Biochemist: What surface of the target does this minibinder cover?

Structural biologist: A stretch of beta strands and adjoining loops on the chromophore lyase CpcS/CpeS, where hydrophobic side chains lie among arginines and glutamines. The structures and binding changes described here are computed predictions, not observations.

Biochemist: The target sequence is: MSFLILISMTIVQTPASSSNSFPQNWQGTWSGTMFNSPVQGRSQTVPMTLRIQPISNNPMRYSWQITYGTGAKKLVRNYELVAKDQGASHFVIDEKDGTLIDAWWVGDRLYSQFRVKNRLLNTQYERQSNRLHYELVTYQSVSSAQGENEQQKVPFESYQLQVVQSAELSLAK

The 82-residue starting binder is: MKELKEKYEKGREEFRKKEEPTEEELEEAEEELFDFQDEILLLWLTKDQGKYIISIFELMDVVEEFHRDYNEKKRKWERRNR

Computed backbone of the complex, before any changes:
Amino acid sequence: MSFLILISMTIVQTPASSSNSFPQNWQGTWSGTMFNSPVQGRSQTVPMTLRIQPISNNPMRYSWQITYGTGAKKLVRNYELVAKDQGASHFVIDEKDGTLIDAWWVGDRLYSQFRVKNRLLNTQYERQSNRLHYELVTYQSVSSAQGENEQQKVPFESYQLQVVQSAELSLAK
Amino acid sequence: MKELKEKYEKGREEFRKKEEPTEEELEEAEEELFDFQDEILLLWLTKDQGKYIISIFELMDVVEEFHRDYNEKKRKWERRNR
Repeated sequence: MSFLILISMTIVQTPASSSNSFPQNWQGTWSGTMFNSPVQGRSQTVPMTLRIQPISNNPMRYSWQITYGTGAKKLVRNYELVAKDQGASHFVIDEKDGTLIDAWWVGDRLYSQFRVKNRLLNTQYERQSNRLHYELVTYQSVSSAQGENEQQKVPFESYQLQVVQSAELSLAK
Repeated sequence: MKELKEKYEKGREEFRKKEEPTEEELEEAEEELFDFQDEILLLWLTKDQGKYIISIFELMDVVEEFHRDYNEKKRKWERRNR
């Protein structure tokens, strides 16, 4: 008398998801002072707010609203952050006017680099606890120095920095 | 924007004519440069989704060159007045 009991185990896989991952864990309103620091001249300041919220019924999009100043004269940019590879590493900042800026999630930071005419712009965002660091650096995209290193004759180019915009934003309660 | 570029270029050319500017003339140029920086920042913050960005970079170029002229003449003034 032999009973063959075939136990069929179906592995049920659920999609991996994390409520503690970027951009979900960056939700909120982040406020502080933005410093505009040209290489030549004085540093200037303006109040800055970044509001990051999920967009209803669109899990691949978050609002990325930037506000400068306060009161009736405030200036608002209604951008969106769009996930392009299920949120693994590739995002886009959609400026909602046809401008689409690639953004790369690497080492707990969001990086972008893009060119407009003769300028190269680099941005980064990084959250540390309840602080969000923002930086935008503008270079001239035509080298200010070039040559070759002495050992292997490898050409190099160096670029002039023009202005840094930076902020340390705090999460509002 | 053409009007602002002409304004900045005129300011630079008037300053370039001052071969040995006085301390007061240097202070006036510095305040003018700060005013131009403020105007450029306002344009940057109000840019309408990129349609001003190229013109803003042109303004930045003129102001940067004016600031270099200022720095050169400020250093010469400092050496004369030691």

What's the binding verdict on the binder substitution L45E?

Structural biologist: Indifferent: no real change is predicted. In the binder's second helix, L45 rests against target V46 and Y68. Glutamate keeps both contacts and adds a backbone hydrogen bond to target L75, but binder W44 and I53 lose some of theirs, perhaps cancelling the gain. The start remains the running best.

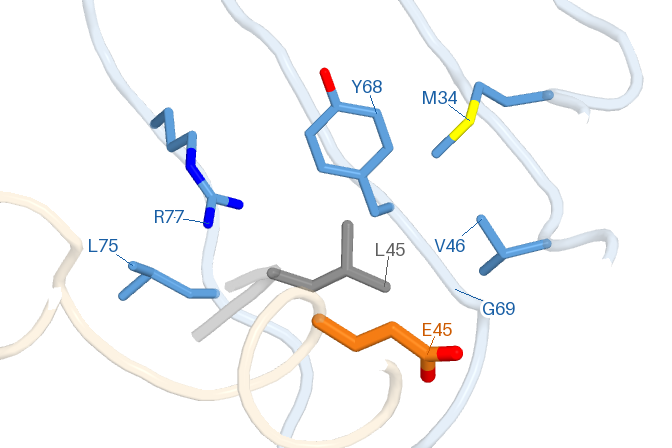
L45E near target V46, Y68 and L75, with the old side chain gray, the new one orange and target residues blue. In every panel, a dashed line is a polar contact in that particular model; the text follows the consensus of the predictions, so the two can differ.

Biochemist: Does D38Q compromise recognition of the target?

Structural biologist: No, predicted recognition improves. This second-helix position trades a hydrogen bond to target Q44 for packing against it, while binder E30 gains a salt bridge with target R42. A longer, neutral side chain may sit more comfortably here. This mutant becomes the running best.

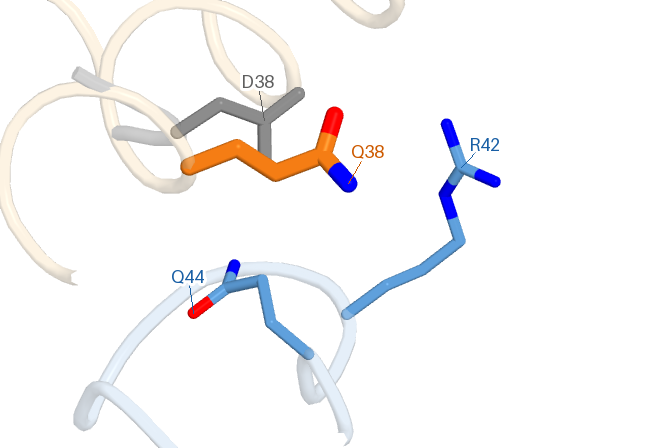
D38Q beside target R42 and Q44.

Biochemist: Tell me whether F34Y affects binding.

Structural biologist: It doesn't appear to in the predictions. Either ring, projecting from the second helix, lies against target R42 and Q44, so the added hydroxyl seems to offer little. F34 stays.

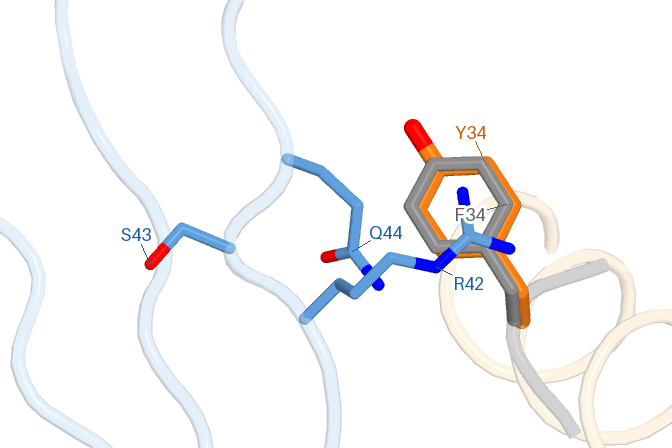
F34Y with target R42, S43 and Q44.

Biochemist: Is the mutant with L45E and E64Q going to bind worse?

Structural biologist: Yes, far worse by prediction, so neither is kept. Binder E45 touches target V46 as well as Y68, and third-helix position 64 shifts its hydrogen bonding from target Q160 to Q140 and Q162. These contacts don't explain the drop, and since L45E was tolerated on a different background, I can't blame E64Q alone.

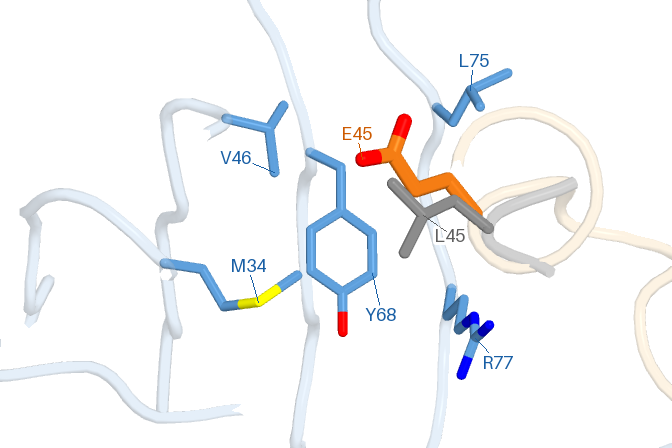
L45E among target V46, Y68 and L75.

Biochemist: What's the verdict on L41S?

Structural biologist: Unfavorable: much weaker predicted binding. L41, in the second helix, leans on target N36, whereas the serine mutant can't be placed reliably on the target. A small polar side chain probably fails to replace leucine's packing. L41 stays.

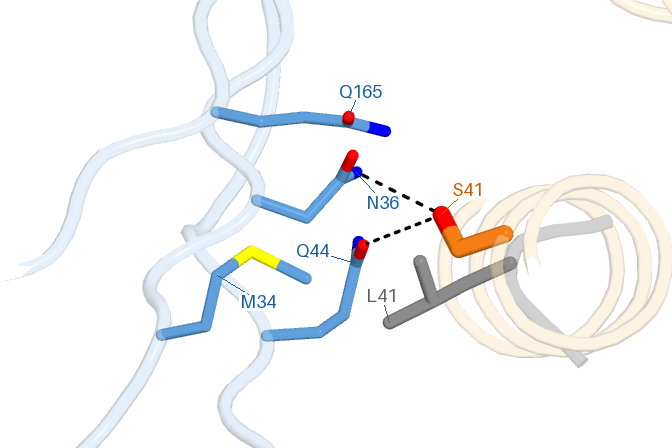
L41S near target N36 and Q44.

Biochemist: Do L45W and M60N together compromise recognition?

Structural biologist: Yes, severely, according to the predictions, and both are dropped. In the running best, L45 meets target Y68 and third-helix M60 meets target Q162. The mutant has no dependable bound arrangement. Tryptophan may be too bulky or asparagine too short and polar, but I can't separate them.

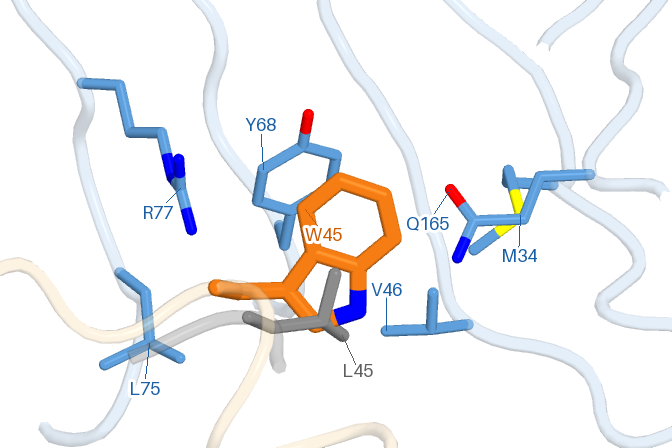
L45W with target V46, Y68 and R77.

Biochemist: Tell me whether L45F with E64K affects binding.

Structural biologist: It seems to: modelled binding weakens sharply, so the running best stands. The pair puts a ring where leucine met target Y68 and reverses the charge of the residue bonded to target Q160. The resulting complex is too uncertain to read new contacts from.

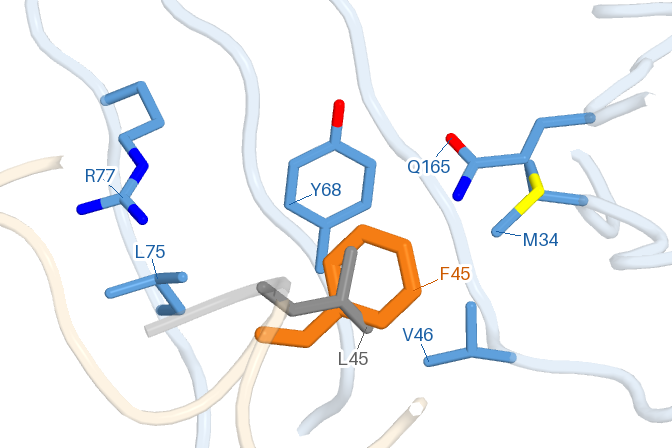
L45F near target V46, Y68 and L75.

Biochemist: Is the F34M mutant going to bind worse?

Structural biologist: No, it's expected to bind about equally. Methionine keeps the contact with target R42 but gives up Q44, while binder D48 gains a salt bridge to target R77. Those changes may balance, and F34 is retained.

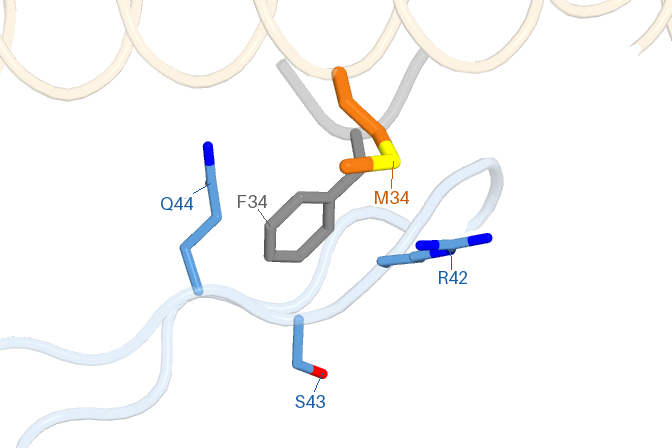
F34M beside target R42 and Q44.

Biochemist: What's the verdict on L45V with E64K?

Structural biologist: Indifferent: computed binding is about the same, and neither carries forward. Valine still touches target Y68, and lysine hydrogen-bonds to target Q140 as well as Q160. This mutant differs from the L45F and E64K pair only at position 45, which points to phenylalanine as the problem there.

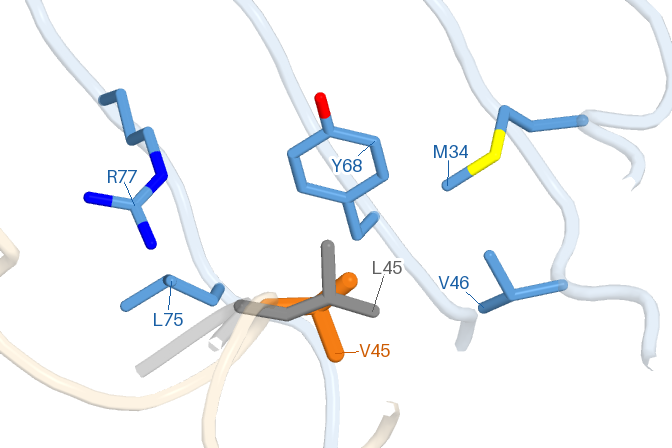
L45V among target V46, Y68 and R77.

Biochemist: Does D61I compromise recognition?

Structural biologist: Yes, predicted recognition suffers. From the third helix, D61 makes a salt bridge with target R119 and a hydrogen bond to target Q162. Isoleucine's side chain can make neither and finds no lasting partner, which likely explains the loss. D61 stays.

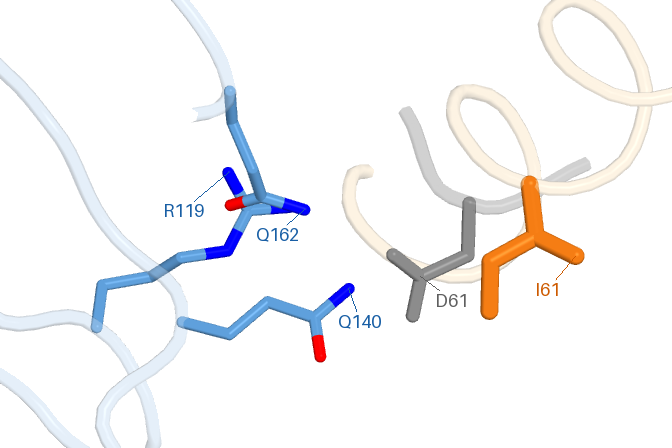
D61I with target R119, Q140 and Q162.

Biochemist: Tell me whether L41D affects binding.

Structural biologist: It seems to: predicted binding is far weaker, so leucine stays. As with serine, no trustworthy complex emerges. Both results suggest that the spot against target N36 needs a larger, nonpolar side chain, and burying a charge would be an added cost.

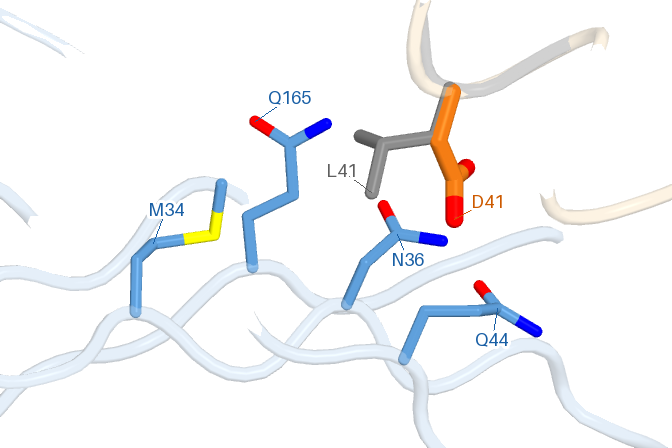
L41D laid onto the earlier design's pose, near target N36 and Q44.

Biochemist: Is the mutant with E30K and Q49H going to bind worse?

Structural biologist: No, it's predicted to bind better. Binder position 30 loses its salt bridge and only grazes target R42. At the start of the third helix, Q49 lay against target R77, whereas H49 hydrogen-bonds to target E95 and makes a backbone hydrogen bond with D97. Binder D48 also pairs with target R77. The new polar contacts may outweigh the losses, though neither substitution is isolated. Both join the running best.

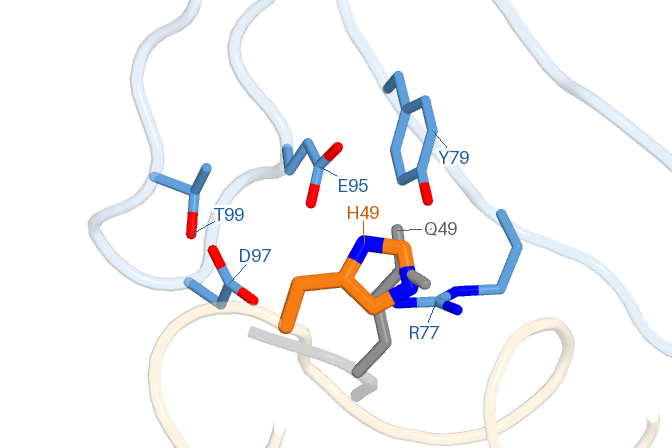
Q49H near target R77, E95 and D97, with the old binder laid onto the new pose.

Biochemist: What's the verdict on F34L?

Structural biologist: Unfavorable: weaker predicted binding, so F34 remains. Leucine keeps target R42 but trades Q44 for G41, and binder W44 loses touch with target L136. Since tyrosine and methionine were tolerated earlier, leucine's shorter, branched shape may be what fits poorly.

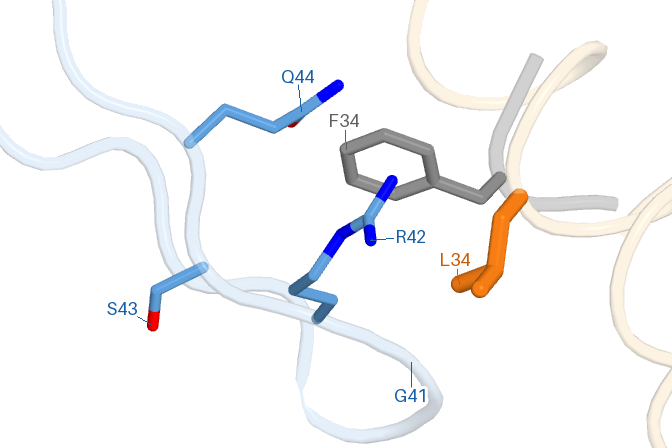
L34 replacing F34 in F34L, beside target G41, R42 and Q44.

Biochemist: Do W44H and M60W compromise recognition?

Structural biologist: Yes, computed binding weakens, and neither is kept. Second-helix W44 nestles against target L121 and L136, while histidine only brushes L121 and Q165. Binder W60 keeps methionine's contact with target R119 and adds V163. Lost hydrophobic packing at 44 is a plausible cause, but the two changed together.

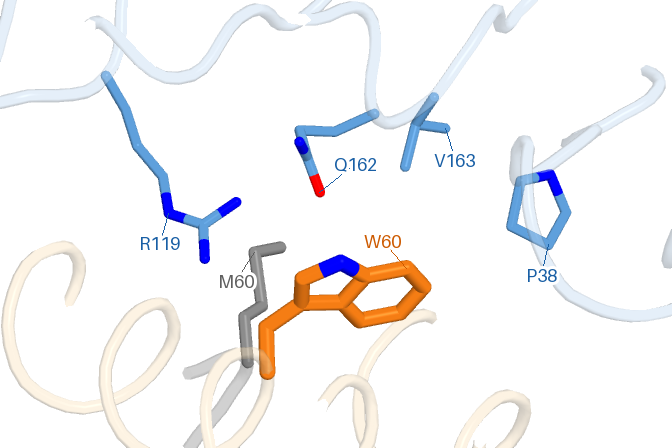
M60W with target R119, Q162 and V163.

Biochemist: Tell me whether L45F alone affects binding.

Structural biologist: It seems to: predicted binding falls steeply, and L45 stays. Phenylalanine keeps leucine's contacts and also reaches target M34, V46 and L75, yet binder W44 loses target L136 and binder D48 loses its salt bridge to target R77. The ring may gain its contacts by pushing its neighbors out of place.

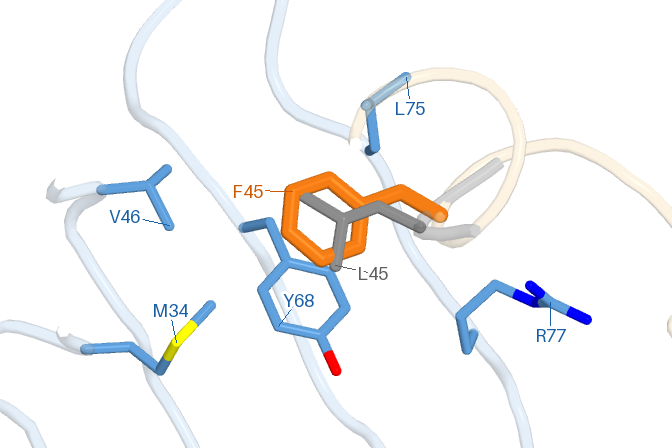
L45F among target M34, V46, Y68 and L75.

Biochemist: Is the H67W mutant going to bind worse?

Structural biologist: No, better, the predictions say. In the third helix, H67 touches target Q40, while tryptophan spans both Q40 and G41. Binder F34 also gains target G41, though it and Q38 lose target Q44. The broader ring probably covers this loop more fully. H67W enters the running best.

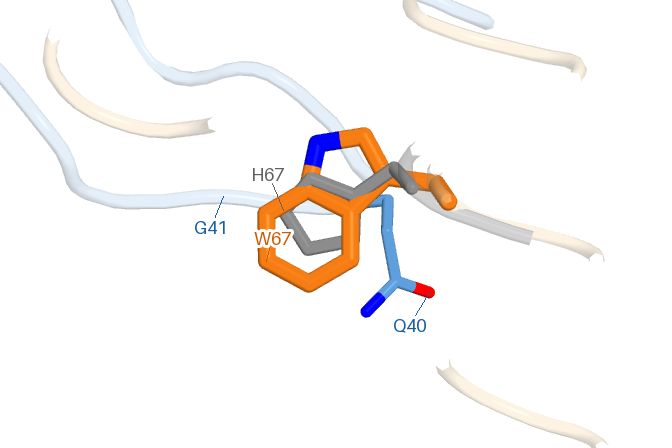
H67W beside target Q40 and G41.

Biochemist: What's the verdict on D61H?

Structural biologist: Indifferent: no real change in expected binding, so D61 stays. Aspartate has a salt bridge to target R119 and a hydrogen bond to target Q140, whereas histidine scarcely reaches R119. The bridge thus seems dispensable here. Histidine's polarity may suit these surroundings better than isoleucine did, but the contacts don't settle it.

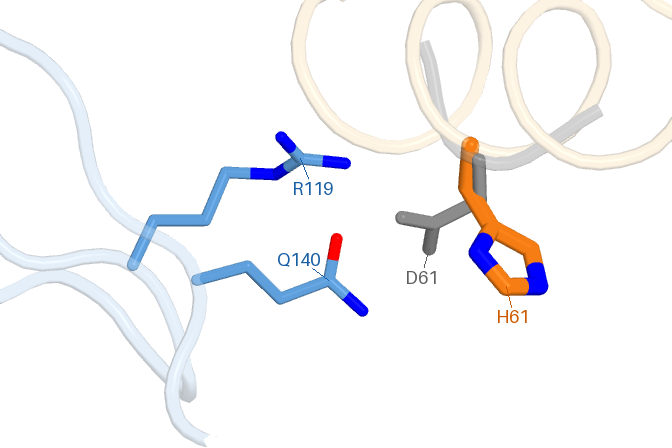
D61H near target R119 and Q140.

Biochemist: Does L42M compromise recognition?

Structural biologist: No, predicted recognition is essentially unaffected. Second-helix L42 only skims target L75, and methionine makes no persistent contact, so there is probably little to gain or lose. L42 stays.

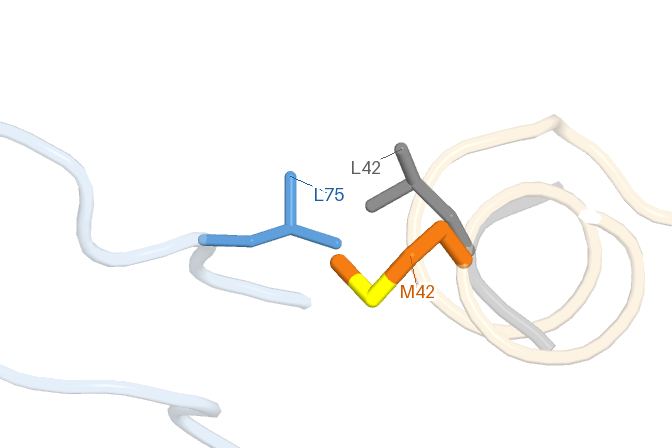
L42M near target L75.

Biochemist: Which design is best overall?

Structural biologist: The one carrying E30K, D38Q, Q49H and H67W, which is predicted to bind far better than the start, with a confidently modelled interface.

Its sequence is: MKELKEKYEKGREEFRKKEEPTEEELEEAKEELFDFQQEILLLWLTKDHGKYIISIFELMDVVEEFWRDYNEKKRKWERRNR

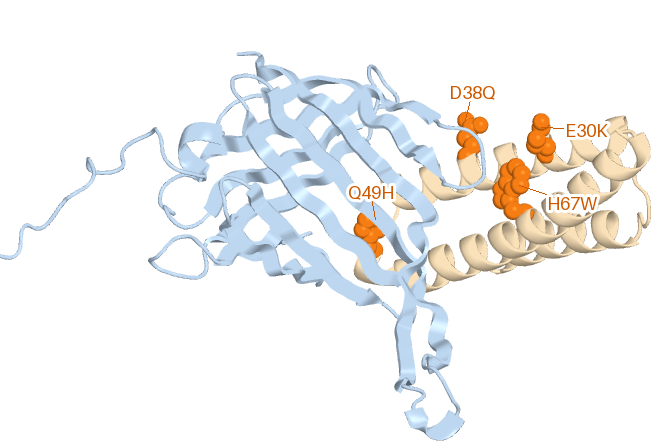
The final complex, with the target pale blue, the binder pale orange and side chains that differ from the start as orange spheres.

Biochemist: So what does this target want from a binder?

Structural biologist: The predictions favor a well-fitted hydrophobic face on the second helix: L41 against target N36 and Q44, W44 against target L121 and L136, and a modestly sized residue such as L45 against target V46 and Y68. Binder position 34 suits an aromatic ring or methionine along target R42, and 38 does better with glutamine than aspartate. On the third helix, they favor tryptophan at 67 over target Q40 and G41. Binder I53 and F57 also cover target V116, though neither was varied.

Around that face they favor polar partners: D48 for target R77, H49 for target E95 and D97, with its benefit seen only alongside K30, and aspartate or histidine at 61 near target R119. They argue against small polar or acidic residues at binder position 41, leucine at 34, isoleucine at 61, and bulky aromatics at 45, even when the larger ring touches more of the target.